# Minibinder interface with a DUF6751 family protein

The starting design is a helical minibinder of 91 residues, set against a DUF6751 family protein from Eubacteriales, or possibly one domain of it. Binder helix 3 faces the target's basic K73, R75 and R147. Helix 4 runs across the target's aromatic W52 and Y54 and on toward its G142–L143 loop, while helix 5 touches that loop and the target's N-terminal helix.

Target sequence: MLCICICFLLAGLRGKWGADMLTNADITVYNSFLDPGSRMRVWHRTMIKGVWFYADNKVSLTDGGLVSADAYKVRIPVRADFGGSQYVPPDEYAGADGTWTLKNDDYIVRGIGPDIEKPADLQKESRTAFKVTSWSDNRQGGLKHWRVGGV

Starting binder sequence: SNEIIKKLKKVFSKDNMKRMKKKLSNKPNLDDFLEMMDEIRENLDADNPEDEEQGIQKFAELIQMGQDSEDDEDVKEAFKDLMELLEEAMQ

Predicted structure:
Amino acid sequence: MLCICICFLLAGLRGKWGADMLTNADITVYNSFLDPGSRMRVWHRTMIKGVWFYADNKVSLTDGGLVSADAYKVRIPVRADFGGSQYVPPDEYAGADGTWTLKNDDYIVRGIGPDIEKPADLQKESRTAFKVTSWSDNRQGGLKHWRVGGV
Amino acid sequence: SNEIIKKLKKVFSKDNMKRMKKKLSNKPNLDDFLEMMDEIRENLDADNPEDEEQGIQKFAELIQMGQDSEDDEDVKEAFKDLMELLEEAMQ
């Protein structure tokens, strides 16, 4: 009962009432792999609906002055909509249709991103994008999700 | 808005964070729960609207993930304890 009341208050603040999915974003994950047919590096996108996306603008003082760096964090709940795509560990990922992974130096875009031929194509996007620098598979913990961080 | 932020600051007060950490820190499967609580408090302590809104979003995330993990007994107890703190703040 009390949890329901708090969910109602928070949903009211976000303008959504009674929604099953209280997440704040969708994302597009771009995984790089060597395509066995063409033998070229390609990028496969997977759209994931219903995640939690946060951006932090951090300003730090260094000996050279103020430094500003954005940091991004995404939590992907196991109940997200993966469009039928299945997670595979990065050491087993080979770009098979209907699979996705998390690995460093791949990219994530907030929202539904386009097909790309190279990461530089994401610099033309108005959507927020970041390079993955850390991730973990937390499906074995009490709060089942994947955690992703990057810059 | 401002009233919700005030109540969340009571829930995530230094004393309440200490109580929760003392009770829950010996359970490794609750590390993410406690980390999220720390993140929420950090957002609320920044005392600006943008960070406070992110804190509200992270609180909603924590509630939803706790509800989705009802098959974990440690998460259930942690969630119950959080709801008691919230009930105290809502009086």

All structures and binding outcomes here come from computation, and none has been measured. Each mutant is built on and compared with the reference, the best design up to that point.

## Around the target's L143 loop

M65→Y replaces a helix 4 methionine that rests against target L143 and H145. The predicted effect is strongly negative, and the mutant cannot be placed on the target with confidence. A rigid, polar-tipped ring probably fits poorly where a flexible chain lay.

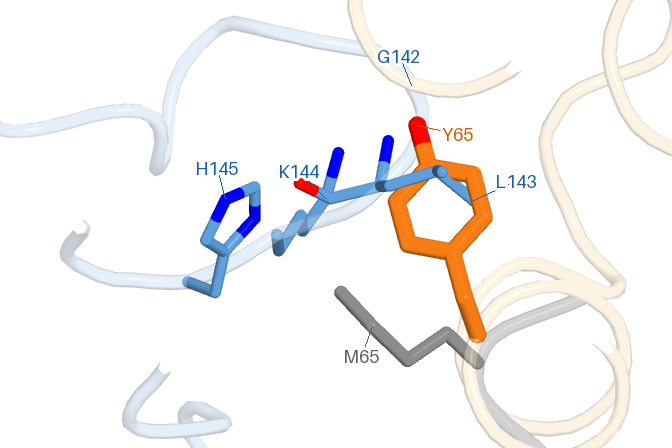
M65→Y overlaid on the reference pose near target L143 and H145, with the old side chain gray, the new one orange and target residues blue. Throughout, dashed lines are the polar contacts of just the one model drawn; the text goes by what most predictions agree on, which may be fewer bonds.

D72→N removes the charge from a binder loop residue that only grazes target G142. This is predicted to be very damaging. No reliable pose emerges, which so slight a contact does not explain.

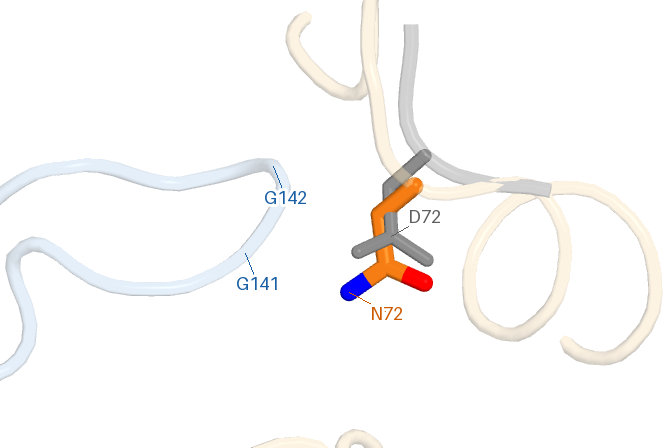
D72→N beside target G141 and G142.

F33→W enlarges a helix 3 aromatic that packs against target L143. The predicted effect is heavily negative. The binder sits differently, and the tryptophan keeps no stable contact with the target, suggesting that the larger ring cannot take over the phenylalanine's fit.

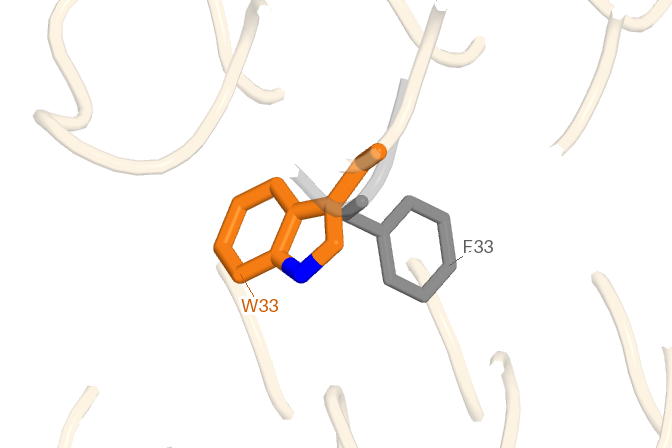
F33→W with the reference overlaid on the mutant's pose, and no target residue near enough to draw.

## The basic patch and its surroundings

E39→Q neutralizes the helix 3 glutamate that forms salt bridges with target K73 and R75. It is predicted to be severely damaging, leaving the pose uncertain. Glutamine is nearly the same size, so the missing negative charge is the likely cause.

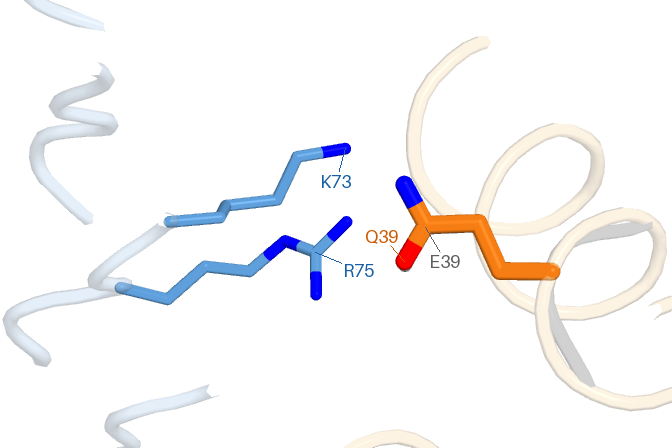
E39→Q overlaid on the reference pose, facing target K73 and R75.

In E35→N/M36→R/I56→T, the binder gives up the glutamate paired with target R147, the methionine lying on target R75, and a helix 4 isoleucine with no lasting target contact. The predicted effect is strongly negative, with no dependable pose. Losing an acid and adding a base plausibly works against this positive surface, though the substitutions cannot be judged separately.

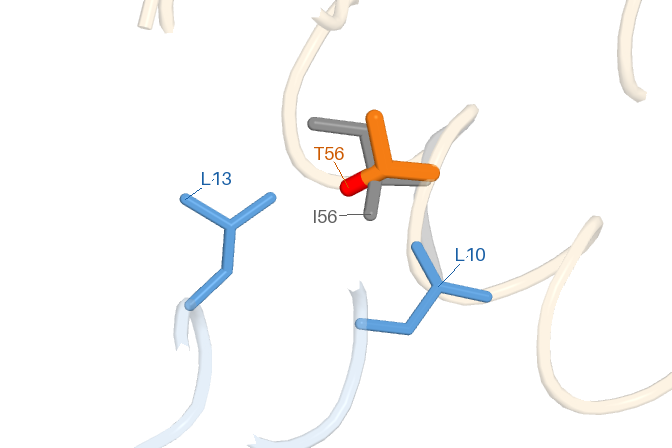
I56→T overlaid on the reference pose near target L10 and L13.

V75→L lengthens a helix 5 side chain that sits against target G142 and L143. The mutant is predicted to be very damaging, and its placement is unresolved. The space beside the loop may suit a compact, branched valine better than a longer leucine.

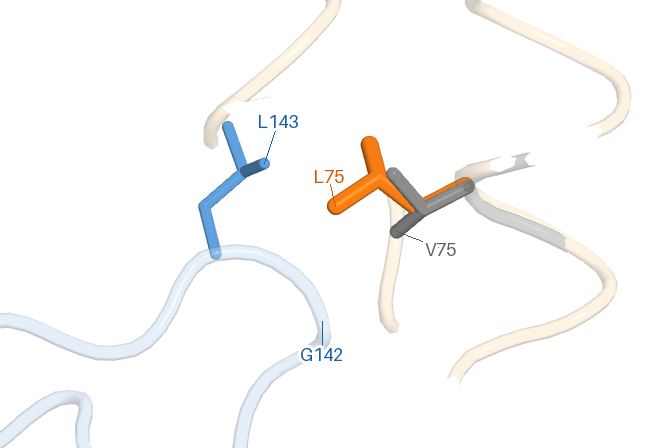
V75→L overlaid on the reference pose at target G142 and L143.

D32→Y puts an aromatic ring in place of the helix 3 aspartate touching target H145. Again the predicted effect is sharply negative, and no trustworthy pose results. Added bulk could be responsible, as could the loss of an acid near target R147.

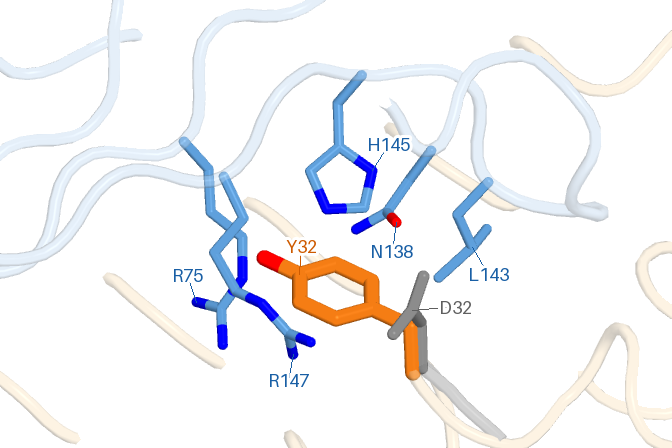
D32→Y overlaid on the reference pose among target R75, N138, L143, H145 and R147.

## Helix 4 and the aromatic face

K58→R exchanges one base for another where the binder's lysine lies on target Y54. It is predicted to be highly damaging. In an altered pose, the arginine packs against target L22 and W52 and comes close to target R75. Repulsion between the arginines may contribute, but proximity alone does not establish the cause.

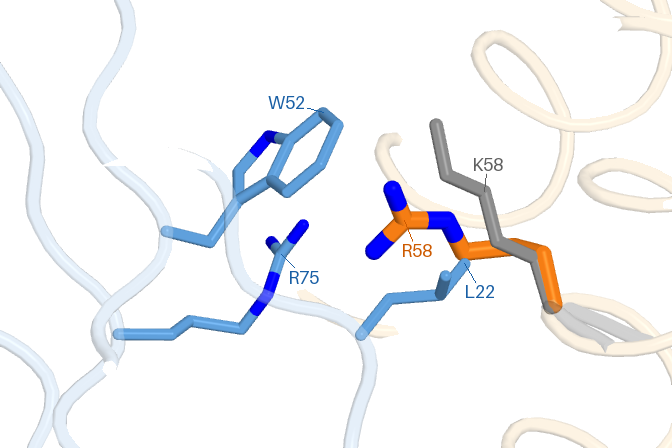
K58→R near target L22, W52 and R75, with the reference overlaid on the mutant's pose.

E35→R/M36→L/F59→Q reverses the charge paired with target R147, branches the side chain on target R75, and makes polar a helix 4 residue that brushes target L10. The predicted effect is strongly negative, and the model settles on no convincing pose. An arginine facing R147 is one suspect, but losing the phenylalanine could also weaken the binder's own packing.

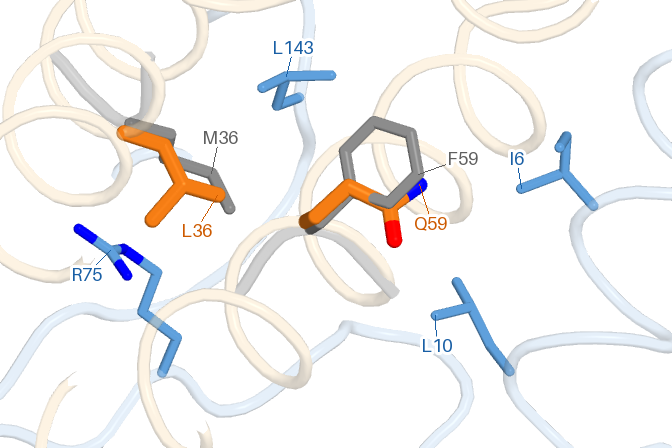
F59→Q and M36→L overlaid on the reference pose, with target I6, L10, R75 and L143.

K58→L/F79→W/E87→D changes the binder lysine on target Y54, along with two helix 5 residues that have no consistent target contact. Together they are predicted to be very damaging. With no reliable pose, it is unclear whether the trouble lies at Y54 or within the binder.

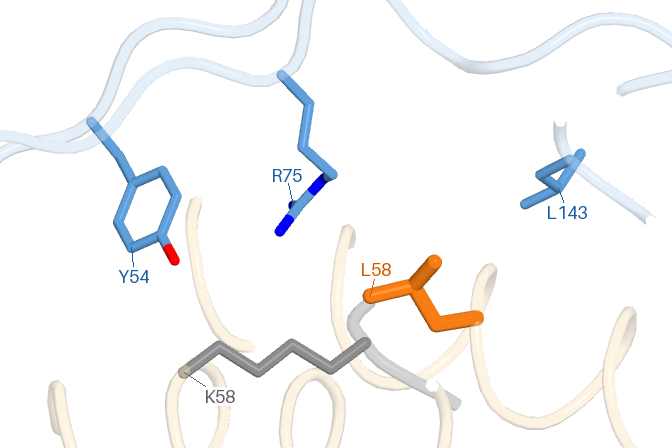
K58→L with target Y54, R75 and L143.

Q57→M replaces a helix 4 glutamine that hydrogen-bonds to target N24. The predicted effect is positive, and this mutant becomes the reference. The methionine packs against target W17, N24 and Y54, while binder M90 loses its contact with target I6. A flexible, nonpolar chain among aromatic rings probably gains more than the exposed hydrogen bond provided.

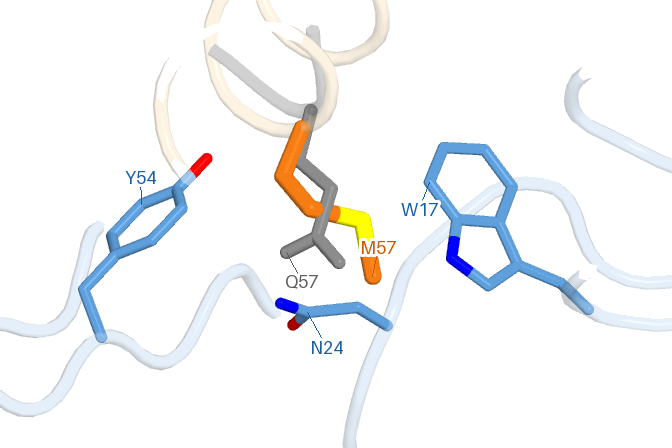
Q57→M among target W17, N24 and Y54.

## The edges of the interface

N43→D/G66→S/E87→A alters a helix 3 asparagine with no regular target contact, a helix 4 glycine skimming target L143, and a helix 5 glutamate that now rests on target L2. The combination is predicted to be advantageous, and all three substitutions join M57 in the reference.

Binder D43 still makes no steady contact, and S66 and A87 only graze target L143 and L2, respectively. Elsewhere, binder E39 regains a salt bridge to target K73, and binder E42 forms one with target K58. Binder D32 loses a salt bridge to target R147, and binder Q54 loses its hydrogen bond to the backbone of target A55. The benefit may be indirect, perhaps through steadier helices or a more acidic helix 3, and no single substitution can be credited.

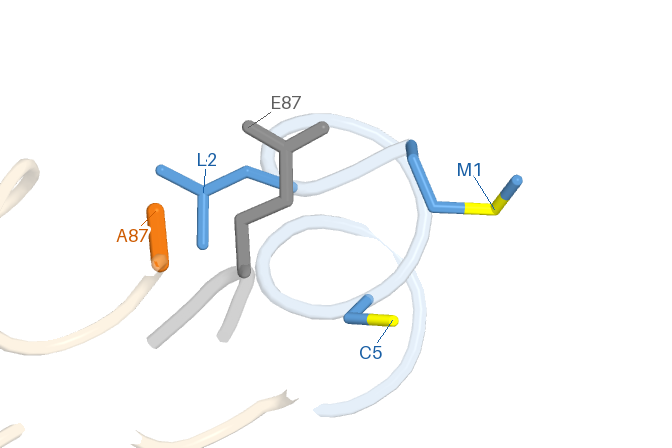
E87→A beside target M1, L2 and C5.

E39→Q/I63→E/M90→Y removes the binder's charge at target K73 and R75, puts an acid at a helix 4 position without steady target contact, and replaces the methionine now on target C5. The predicted effect is severely negative, and the pose is undetermined. E39→Q did as badly alone in the starting design and could account for this, so little is learned about the other two.

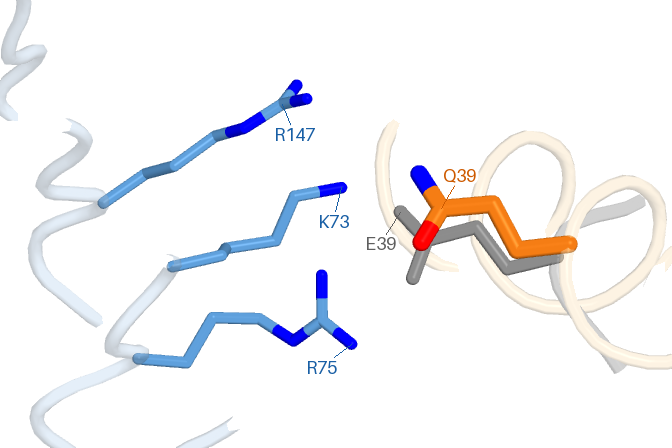
E39→Q overlaid on the reference pose near target K73, R75 and R147.

N29→D charges a binder loop residue that touches target G141 and makes a backbone-to-backbone hydrogen bond with target G142. It is predicted to be tolerated, with no clear gain, and is not kept. Both contacts persist, and binder D32 recovers its salt bridge to target R147. A bond between backbones presumably cares little about so similar a side chain.

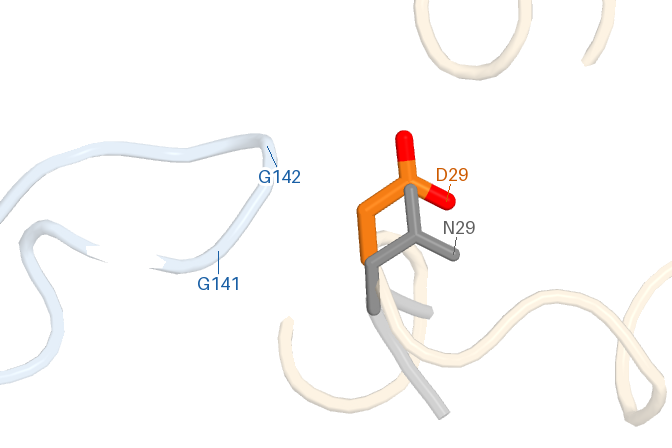
N29→D next to target G141 and G142.

## Along the length of helix 4

Q64→M replaces a binder glutamine that lies against target W52. The predicted effect is neutral, so the reference stands. The methionine reaches target M21 and L22 as well as W52, and binder M65 picks up target P77. These extra contacts bring no evident benefit, perhaps because this spot stays partly exposed to water.

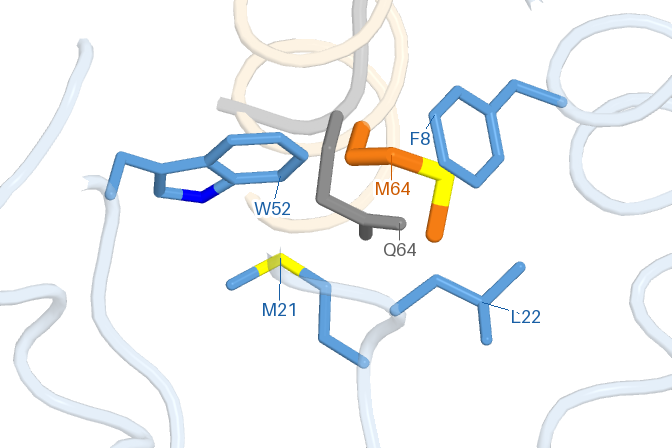
Q64→M with target F8, M21, L22 and W52.

M36→F/E39→T/M57→F changes the binder methionine on target R75, the glutamate bridging target K73 and R75, and the methionine now nestled against target W17, N24, W52 and Y54. The set is predicted to be very damaging.

Binder F36 touches target R75 and L143, but T39 hardly reaches R75, and F57 retains only target N24. Binder D32 and Q54 gain hydrogen bonds to target N138 and the A55 backbone, while binder N29, E42 and Q64 lose touch with target G141, K58 and W52, respectively. The lost salt bridges and aromatic packing probably both cost something, though their shares are unknown.

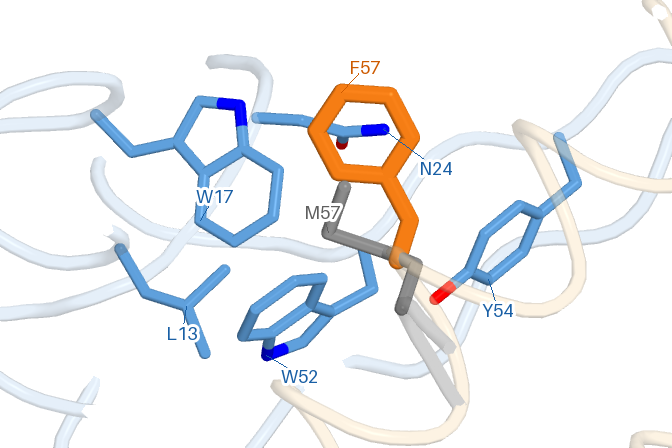
M57→F with target L13, W17, N24, W52 and Y54.

K58→R/Q64→M/D68→A changes the helix 4 residues that rest on target Y54, W52 and R79, in that order. This mutant is predicted to be tolerated but no better, and is not carried forward. Each position keeps its partner, and binder A68 also hydrogen-bonds to target R79 through its backbone. Binder E35 gains a salt bridge to target R75, while binder E39 loses its bridge to target K73 and binder E61 no longer packs on R75.

Binder R58 again lies near target R75, this time without a net penalty. The effect of K58→R therefore seems to depend on the rest of the binder, rather than on repulsion alone.

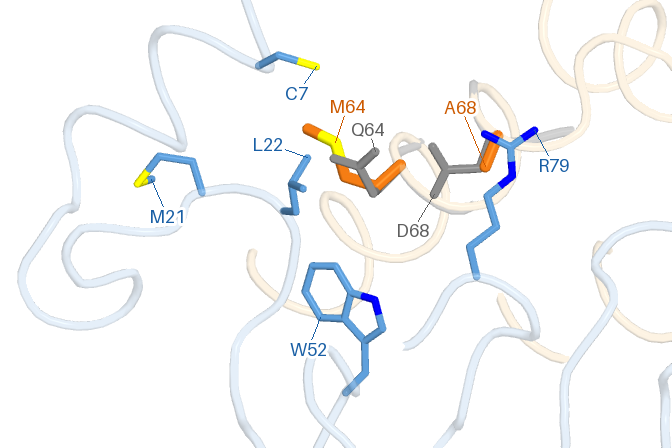
Q64→M and D68→A with target C7, M21, L22, W52 and R79.

## The resulting design

The best design overall carries N43→D/Q57→M/G66→S/E87→A. Its predicted effect relative to the start is strongly positive, and its interface is modelled with confidence.

Final binder sequence: SNEIIKKLKKVFSKDNMKRMKKKLSNKPNLDDFLEMMDEIREDLDADNPEDEEQGIMKFAELIQMSQDSEDDEDVKEAFKDLMELLAEAMQ

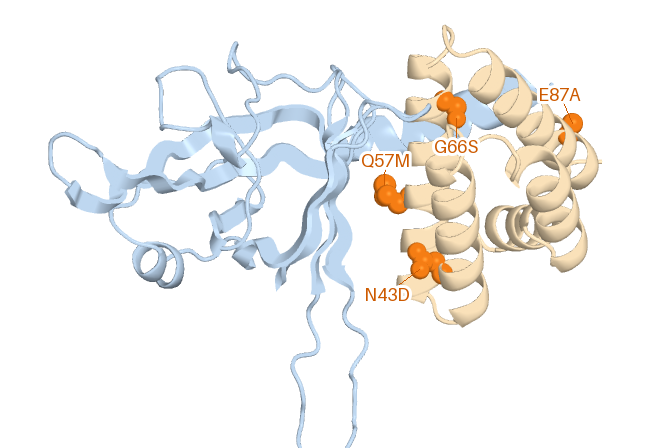
The whole final complex, with the target pale blue, the binder pale orange and side chains that differ from the start as orange spheres.

## What the target wants from a binder

The predictions favor an acidic helix 3 facing the target's basic patch. Binder E39, paired with target K73 and R75, has the most direct support. Binder E35 and E42 add salt bridges to target R147 and K58, and M36 lies along R75. Every mutant that removes the acid at binder position 32, 35 or 39 fares much worse.

On the aromatic face, the predictions favor flexible, nonpolar methionine at binder position 57, packed against target W17, W52 and Y54. Binder E61, which is never varied, hydrogen-bonds to target Y54 and pairs with target R75. Lysine is the safer choice at binder position 58, since arginine's effect depends on context.

Around target L143, the models prefer the existing hydrophobic fit of binder F33, M65 and V75, and a larger side chain at any of them is best avoided. Binder D72 is also worth keeping, although its contacts do not show why. Binder positions 29 and 64 have more latitude, accepting aspartate and methionine, respectively, with no predicted gain, and position 68 accepts alanine in the one combination tried.